# Nanobody replacements at the interface with a C2 domain-containing protein

The target is a C2 domain-containing protein from Mesangiospermae.

Target sequence: MGKGILEVKLVDAKGLLNTEAIVSGLVSGKMDPYVVIQYRNQEKTSSVARGQGTNPTWNETFKFLVQYSGDNSQHKLILRIMDQDTFTADDFVGQATINVADVILLGMENGKGELHTCKHRVVLADQTYCGEIRVGVTFTPKVDEDTSEELGGWRDSFHY

Starting nanobody, numbered sequentially along the chain: QVQLQESGGGLVQAGSSLRLACAATGSVDNIYAMGWYRQAPGKQRGMVAIILSSGIINYADSVKGRFTISRDNAKNTVYLQMNSLKPEDTATYYCHAVILYEEDGVLFPSDYWGQGTQVTVSS

Co-folded model of the target and the binder:
């Protein structure tokens, strides 16, 4: 089984629409978006892009541990875009899904896999495409079977 | 280029009715939502009524039962029928629209505001 680090760069989004906020009378310029990134059983949350509305910028990097088992259907990044609300539960804005199985396999074979920063379509709760999110992905495999000791510095930095 | 033109404001006595209209012109092929907001001097702009392209409508609690929003899709125009007006309804009323633009199969929203129309309700 292959092991390594999946690095996700969350850059920005464009054209986000919080349909729940519009119905309640909130204008789009008051959205405070953040992103919850999920890879299998790991979850990381971005900062809140306060007051940035429909076109937020984060420029944040997240690292995920990968243990590749050969089941390609298990290697997806799910990005849930949320709007922070002070008085009620945060609203779901939209979702992007990125298949990372190929970038992991390429990295196992060649020592590095990369999905360059590009636009991914945001899907709303009603299944329409509204908005885009820019994400880059890099996979770096571990080079030897006793990698737990050589990963020590990276493992110690994963206090999530 | 989108323009929102409000009309129908004025000075009336308490208990009277007024009907506001907002016509949207320009690149208005895909209007997601239109509505009315109001702002009295020294107060923040607040929602009055909103109608979505789906037909979903929402009102501020202070106007429920007195105000009715409606839409004429052929004219890209929304109306606000204001009955049983009170001095507390005195404000500048602004039309607001959210319009969706398509680029490469993906929708992108833009917000637009009218210049406002004055409603003054005397006791």
């Amino acid at each position: 089984m292959g092991k390594g680090i999946l690095e996700v760069k969350l850059v920005d989004a464009k054209g986000l629409l919080n349909t729940e906020a519009i119905v309640s009378g909130l204008v789009s310029g008051k959205m405070d978006p953040y992103v919850v990134i999920q890879y299998r059983n790991q979850e990381k949350t971005s900062s809140v892009a306060r007051g940035q509305g429909t076109n937020p910028t984060w420029n944040e990097t997240f690292k995920f541990l990968v243990q590749y088992s050969g089941d390609n259907s298990q290697h997806k990044l799910i990005l849930r875009i949320m709007d922070q609300d002070t008085f009620t539960a945060d609203d779901f804005v939209g979702q992007a899904t990125i298949n990372v199985a190929d970038v992991i396999l390429l990295g196992m074979e060649n020592g590095k896999g990369e999905l360059h920063t590009c636009k991914h379509r945001v899907v709303l709760a009603d299944q329409t495409y509204c908005g885009e999110i820019r994400v880059g992905v890099t996979f770096t495999p571990k080079v030897d079977e006793d990698t737990s000791e050589e990963l020590g510095g990276w493992r110690d930095s994963f206090h999530y | 280029q989108v323009q929102l033109q409000e009309s129908g404001g004025g000075l009336v006595q308490a208990g009277s009715s007024l009907r506001l209209a907002c016509a949207a012109t320009g690149s208005v092929d895909n209007i997601y939502a239109m509505g009315w907001y109001r702002q009295a001097p020294g107060k923040q702009r607040g929602m009055v009524a909103i109608i979505l392209s789906s037909g979903i409508i929402n009102y501020a609690d202070s106007v429920k039962g007195r105000f009715t929003i409606s839409r004429d899709n052929a004219k890209n125009t929304v109306y606000l029928q204001m009955n049983s007006l009170k001095p507390e309804d005195t404000a500048t009323y602004y039309c607001h629209a959210v319009i969706l633009y398509e680029e490469d199969g993906v929708l992108f929203p833009s917000d637009y505001w009218g210049q406002g129309t004055q409603v003054t309700v005397s006791s």

All structures described here, and all gains, losses and neutral effects, are computed rather than measured.

## CDR2 and CDR3 at the target helix

Introduced into the binder in trial 1, Ile50→Phe gives a lower predicted affinity. Ile50 in CDR2 rests against target Gly25, whereas the phenylalanine finds no lasting partner, and binder Asp111 loses its hydrogen bond to target Ser28. The rigid ring may fit here less well than a branched aliphatic chain. The starting design remains the parent, the best design so far, from which each new variant is made.

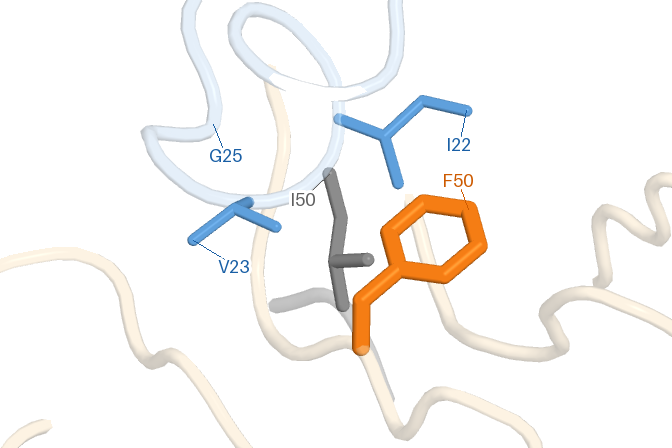
Ile50→Phe, with the old side chain in gray, the new one in orange, and target Ile22, Val23 and Gly25 in blue. Here and below, any dashes link polar atoms that lie close in one sampled model; the text follows the consensus of the predictions, so the two can differ.

In trial 2, the Val98→Gln variant probably binds far less strongly and is discarded. Val98 in CDR3 makes a hydrophobic contact with target Ile22, which plausibly disfavors a longer, polar side chain. The variant cannot be placed reliably on the target, so its contacts are unknown.

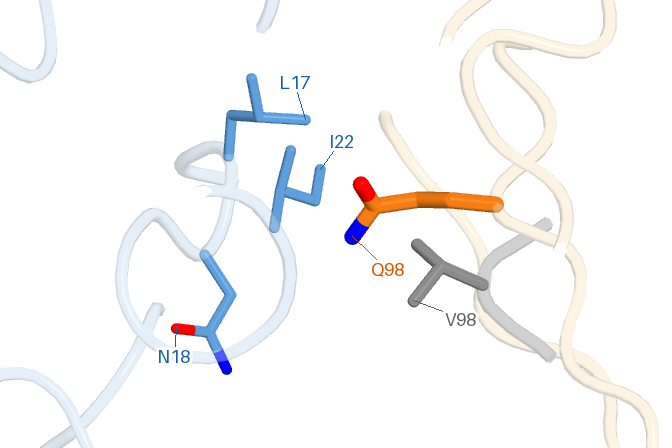
Val98→Gln with target Leu17, Asn18 and Ile22.

## CDR1 and the CDR3 segment along the target strand

The interaction between the target and the Leu107→Tyr variant of trial 3 is predicted to benefit. Leu107 touches target Cys130 and shares a backbone hydrogen bond with Gly131. Tyrosine keeps both, extends over target Thr128 and Tyr129, and adds backbone pairing with Tyr129. This broader contact appears to outweigh the separation of binder Phe108 from target Gly15. Tyr107 is carried forward.

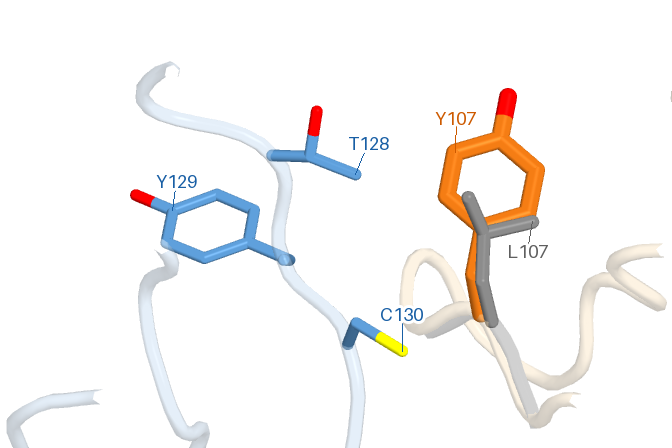
Leu107→Tyr with target Thr128, Tyr129 and Cys130.

For the variant with Asn30→Arg and Val106→Thr in trial 4, the modelled interface binds better. In CDR1, Arg30 grazes target Thr128, where asparagine had no stable contact. Thr106, like valine, lies against target Arg121, Cys130 and Gly131. The backbone of binder Gly105 gains a hydrogen bond to target Arg121, while binder Tyr107 leaves target Thr128. The new bond may help, but neither replacement can be credited alone. Both enter the parent.

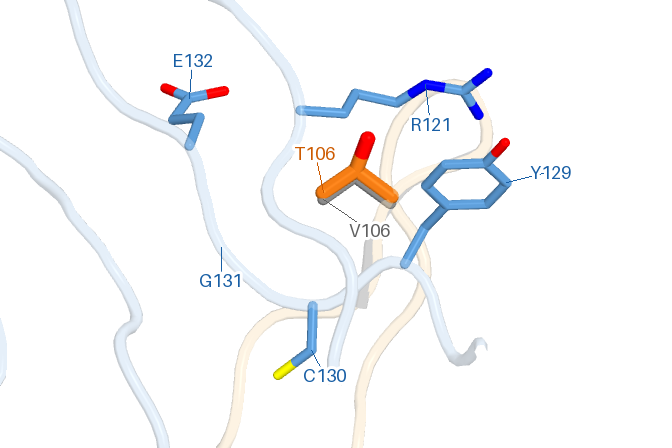
Val106→Thr with target Arg121, Cys130 and Gly131.

In the trial 5 variant, carrying Tyr32→Trp and Thr106→His, computed binding is much weaker than in the parent. Trp32 preserves the tyrosine's contacts with target Leu17, Thr19, Ile22 and Asp126. His106 stays against target Arg121 but trades Cys130 and Gly131 for a hydrogen bond to Glu132. Binder Tyr37 and Val98 lose their packing against target Gly25 and Ile22, respectively, suggesting that added bulk shifts the binder. Neither replacement is kept.

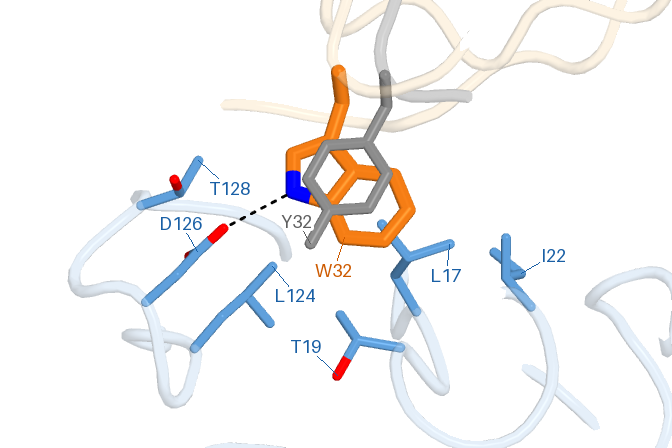
Tyr32→Trp with target Leu17, Thr19, Ile22 and Asp126.

Introduced together in trial 6, Ile99→Ala and Thr106→Val leave the predicted affinity about the same. Binder position 99 has no persistent contact in either form, and valine meets the same target residues as threonine. Binder Tyr107 regains target Thr128 as Gly105 loses its bond to target Arg121. Either small, β-branched side chain therefore seems acceptable at 106. The parent is unchanged.

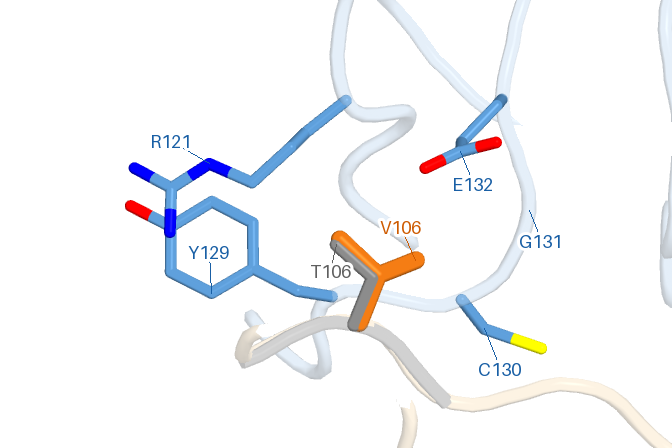
Thr106→Val with target Arg121, Cys130 and Gly131.

The trial 7 variant, with Ala33→Trp, Tyr107→Trp and Phe108→Ser, is expected to bind far less strongly and is dropped. In the parent, Ala33 just reaches target Ile22, Tyr107 pairs with the target backbone, and Phe108 lies against target Lys14 and Glu132. Crowding by either tryptophan, or loss of the phenyl ring, could be responsible, but the modelled complex is too uncertain to tell.

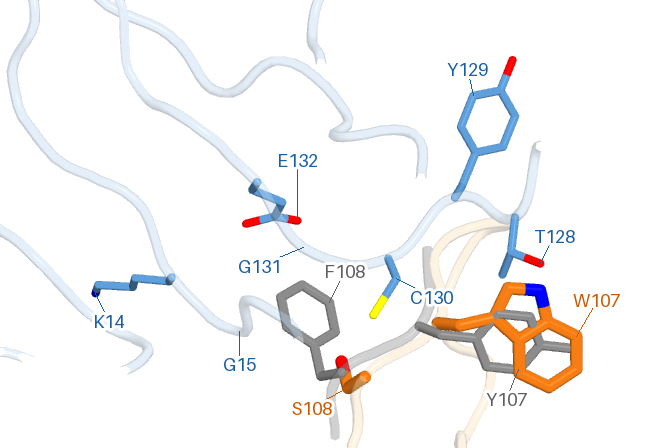
Tyr107→Trp and Phe108→Ser with target Lys14, Tyr129, Cys130 and Glu132.

With Arg30→Ser, Gly105→Glu and Tyr107→Leu in trial 8, the predicted interaction suffers greatly. Ser30 gives up the light contact with target Thr128, and Leu107 retains the backbone pairing but no longer packs against target Tyr129. Glu105 keeps the backbone bond to target Arg121 without forming a salt bridge. Lost aromatic packing would agree with trial 3, although losing glycine's flexibility may also matter. The parent stands.

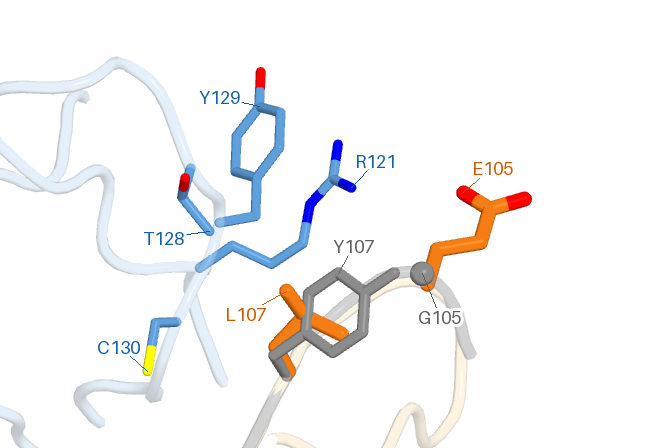
Tyr107→Leu and Gly105→Glu with target Arg121, Tyr129 and Cys130.

For the trial 9 combination of Ile50→Phe, Thr106→Gln and Tyr107→Trp, the interface is computed to bind far worse. Phe50 settles against target Ile22, which isoleucine only brushed, while binder Tyr32 and Val98 lose that residue. Gln106 merely skims the surface on which threonine sat. Trp107 loses target Cys130 and the backbone bond to Tyr129. The larger side chains seem to disturb the fit at both helix and strand, and none is retained.

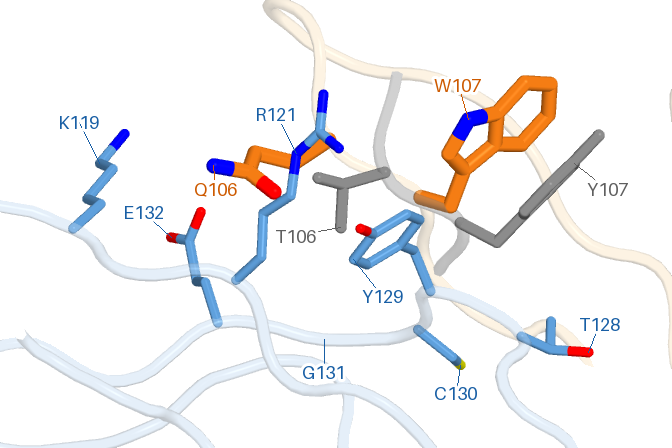
Thr106→Gln and Tyr107→Trp with target Arg121, Tyr129, Cys130 and Gly131.

In the trial 10 variant, with Arg30→Gly and Tyr107→Trp, the predicted association is much weaker than in the parent. Glycine loses the faint contact with target Thr128. Tryptophan still covers target Tyr129 and Cys130 but pairs only with the backbone of Gly131. A poorly aligned indole or a more flexible CDR1 could contribute, though these modest contact changes do not fully explain the drop. The variant is set aside.

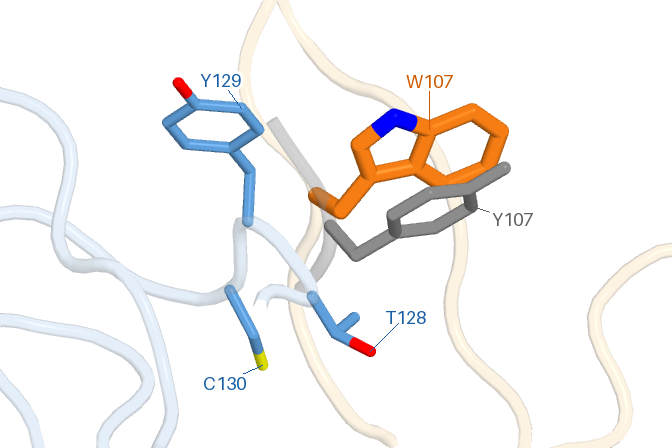
Tyr107→Trp with target Thr128, Tyr129 and Cys130.

## CDR3 beside target Lys14 and Gly15

Introduced alone in trial 11, Pro109→Phe severely compromises the predicted affinity. Proline sits against target Gly15, Leu17 and Cys130. Phenylalanine adds target Leu16 and Thr54 but abandons Cys130, and binder Thr106 and Tyr107 lose packing against target Cys130 and Tyr129, respectively. The compact, rigid proline probably holds this stretch of CDR3 in place, and it stays in the parent.

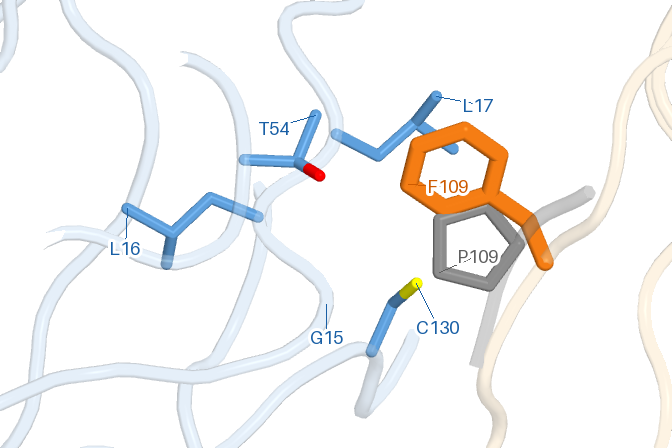
Pro109→Phe with target Gly15, Leu16, Leu17, Thr54 and Cys130.

The Phe108→Arg variant of trial 12 is expected to bind about as strongly as the parent. Packing against target Lys14 and Glu132 gives way to a salt bridge with Glu132, and binder Asp104 forms another with target Lys119. However, Arg108 lies near the positive charge of that lysine, binder Thr106 and Tyr107 leave target Cys130, and the backbone bond to target Tyr129 disappears. Gains and losses apparently cancel, and Phe108 is retained.

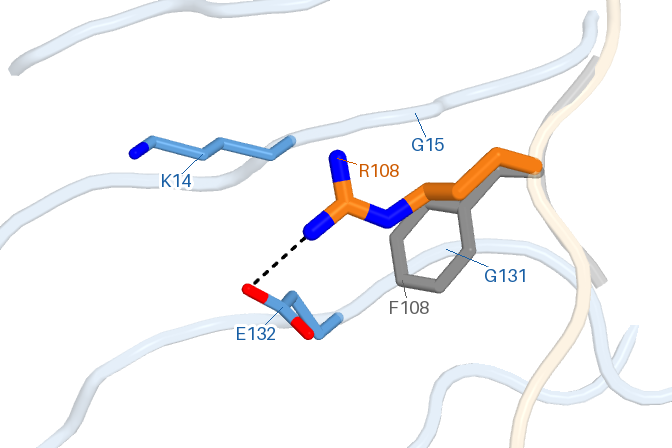
Phe108→Arg with target Lys14, Gly15 and Glu132.

## CDR2 around target Val23

With Ser53→Arg, Ile56→Arg and Asp111→Glu in trial 13, the modelled interaction benefits. None of these positions engages the target steadily in the parent, and Arg53 and Glu111 still do not. Arg56 forms a salt bridge with target Glu20 and lies against Val23. Binder Ile50 and Asn58 also close on target Val23, and Tyr32 gains a hydrogen bond to target Thr19. Arg56, offering both a charge and a long aliphatic stem, is a plausible contributor but is not tested alone. All three replacements are carried forward.

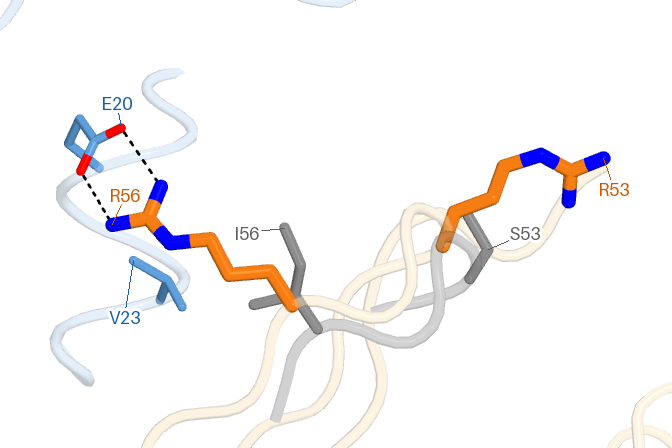
Ile56→Arg and Ser53→Arg with target Glu20 and Val23.

For the Leu52→Phe variant of trial 14, the interface is predicted to bind worse. Both side chains contact target Val23, but their neighbors rearrange. Binder Ile50 moves from target Val23 to Ile22, framework Met47 leaves target Gly25, and Tyr32 loses its bond to target Thr19. Despite some new contacts, the ring appears to unsettle the fit around the helix, so Leu52 remains.

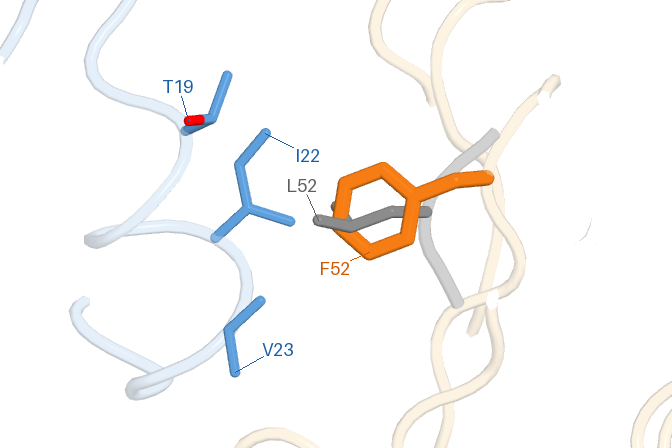
Leu52→Phe with target Thr19, Ile22 and Val23.

## CDR1 and CDR3 between helix and strand

In the Leu100→Tyr variant of trial 15, computed binding is far weaker than in the parent. Leu100 only brushes target Leu17, Thr128 and Cys130. Tyrosine presses more closely on Leu17 and Cys130, but binder Tyr32 loses target Leu124 and its hydrogen bonds to Thr19 and Asp126. The added ring probably gains its contacts by displacing Tyr32. Leucine is kept.

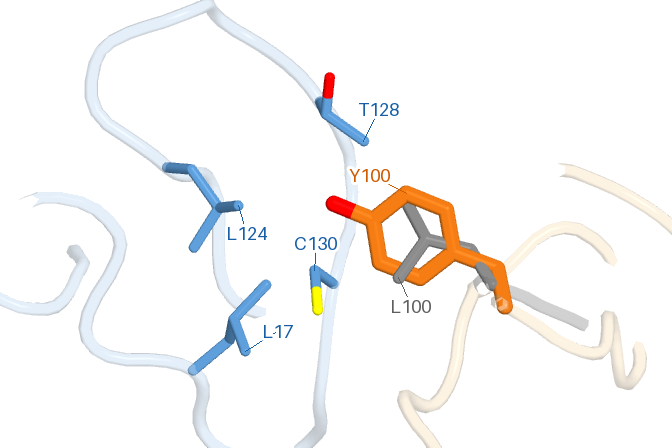
Leu100→Tyr with target Leu17, Leu124, Thr128 and Cys130.

Introduced together in trial 16, Leu52→Ser, Leu100→Ser and Phe108→Arg give a much lower predicted affinity. Ser52 scarcely reaches target Val23, Ser100 has no lasting contact, and Arg108 again pairs with target Glu132 near Lys119. Binder Tyr32 loses its hydrogen bonds, and Met47 leaves target Gly25. Because Phe108→Arg is neutral in an earlier parent, the small polar serines are the likelier cause. The parent is unchanged.

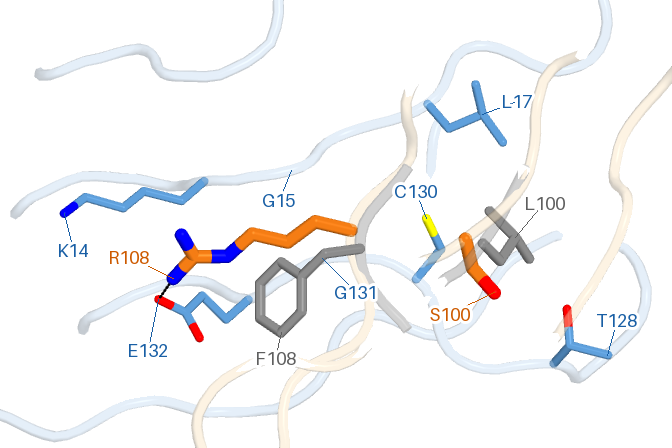
Phe108→Arg and Leu100→Ser with target Lys14, Leu17, Cys130 and Glu132.

With Tyr107→Arg and Phe108→Tyr in trial 17, the interaction is predicted to suffer. Arg107 still lies along target Tyr129 but loses the backbone bond to it and the contact with Cys130. Tyr108 keeps target Lys14 and Gly15 and now hydrogen-bonds to Glu132. Binder Tyr32 loses its bond to target Asp126, and Thr106 leaves target Arg121. The new contacts seem insufficient compensation, and neither replacement is adopted.

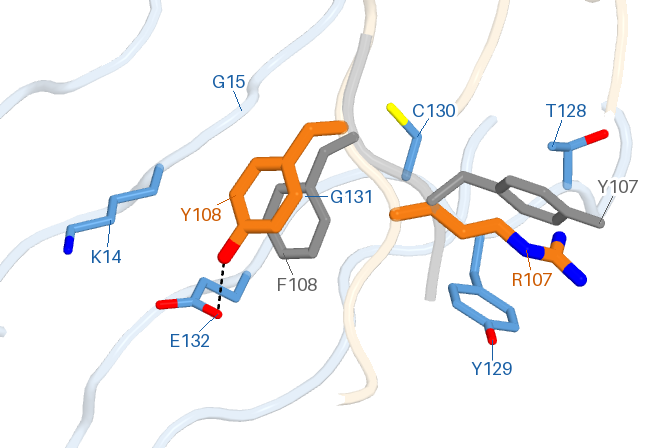
Tyr107→Arg and Phe108→Tyr with target Lys14, Tyr129, Cys130 and Glu132.

For the trial 18 variant, with Tyr32→Arg, Leu52→Ile and Leu100→Tyr, modelled binding is far worse, and the parent is kept. Its Tyr32 nestles among target Leu17, Thr19, Ile22 and Leu124, a largely nonpolar setting that may not suit arginine. Leu100→Tyr is already unfavorable alone. No dependable structure emerges, so the effect of Ile52 on the contact with target Val23 is unknown.

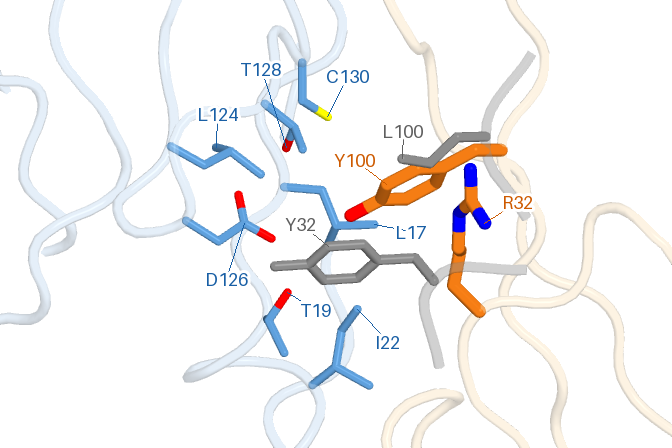
Tyr32→Arg and Leu100→Tyr with target Leu17, Thr19, Ile22, Leu124 and Asp126.

## The interface as a whole

The best design comes from trial 13 and carries Asn30→Arg, Ser53→Arg, Ile56→Arg, Val106→Thr, Leu107→Tyr and Asp111→Glu. It is predicted to bind far better than the starting nanobody, through a confidently modelled interface.

Final sequence: QVQLQESGGGLVQAGSSLRLACAATGSVDRIYAMGWYRQAPGKQRGMVAIILRSGRINYADSVKGRFTISRDNAKNTVYLQMNSLKPEDTATYYCHAVILYEEDGTYFPSEYWGQGTQVTVSS

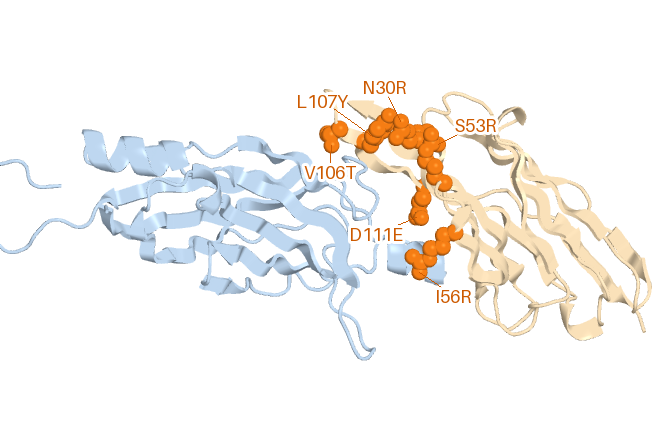
The final complex, with the target in pale blue, the binder in pale orange and the side chains that differ from the start as orange spheres.

Along target Tyr129 to Gly131, the predictions favor a CDR3 that pairs backbone to backbone, with tyrosine at binder position 107. Around it they favor threonine or valine at 106, proline at 109 and phenylalanine at 108, where arginine is also tolerated.

At the target helix, they favor aliphatic side chains of moderate size, namely binder Ile50, Leu52 and Val98. Binder Tyr32 links the helix to target Leu124 and Asp126, apparently helped by keeping leucine at 100. Arg56 opposite target Glu20 belongs to a favorable combination, and framework Tyr37, Met47 and Trp113 cover the adjoining target loop at Gly25 and Val27.

The predictions disfavor phenylalanine at binder positions 50, 52 and 109, tyrosine at 100 and glutamine at 98. Tryptophan at 107 and serine at 52 and 100 appear only in unfavorable combinations. Overall, they favor adding contacts only where Tyr32 and the CDR3 backbone pairing can stay in place.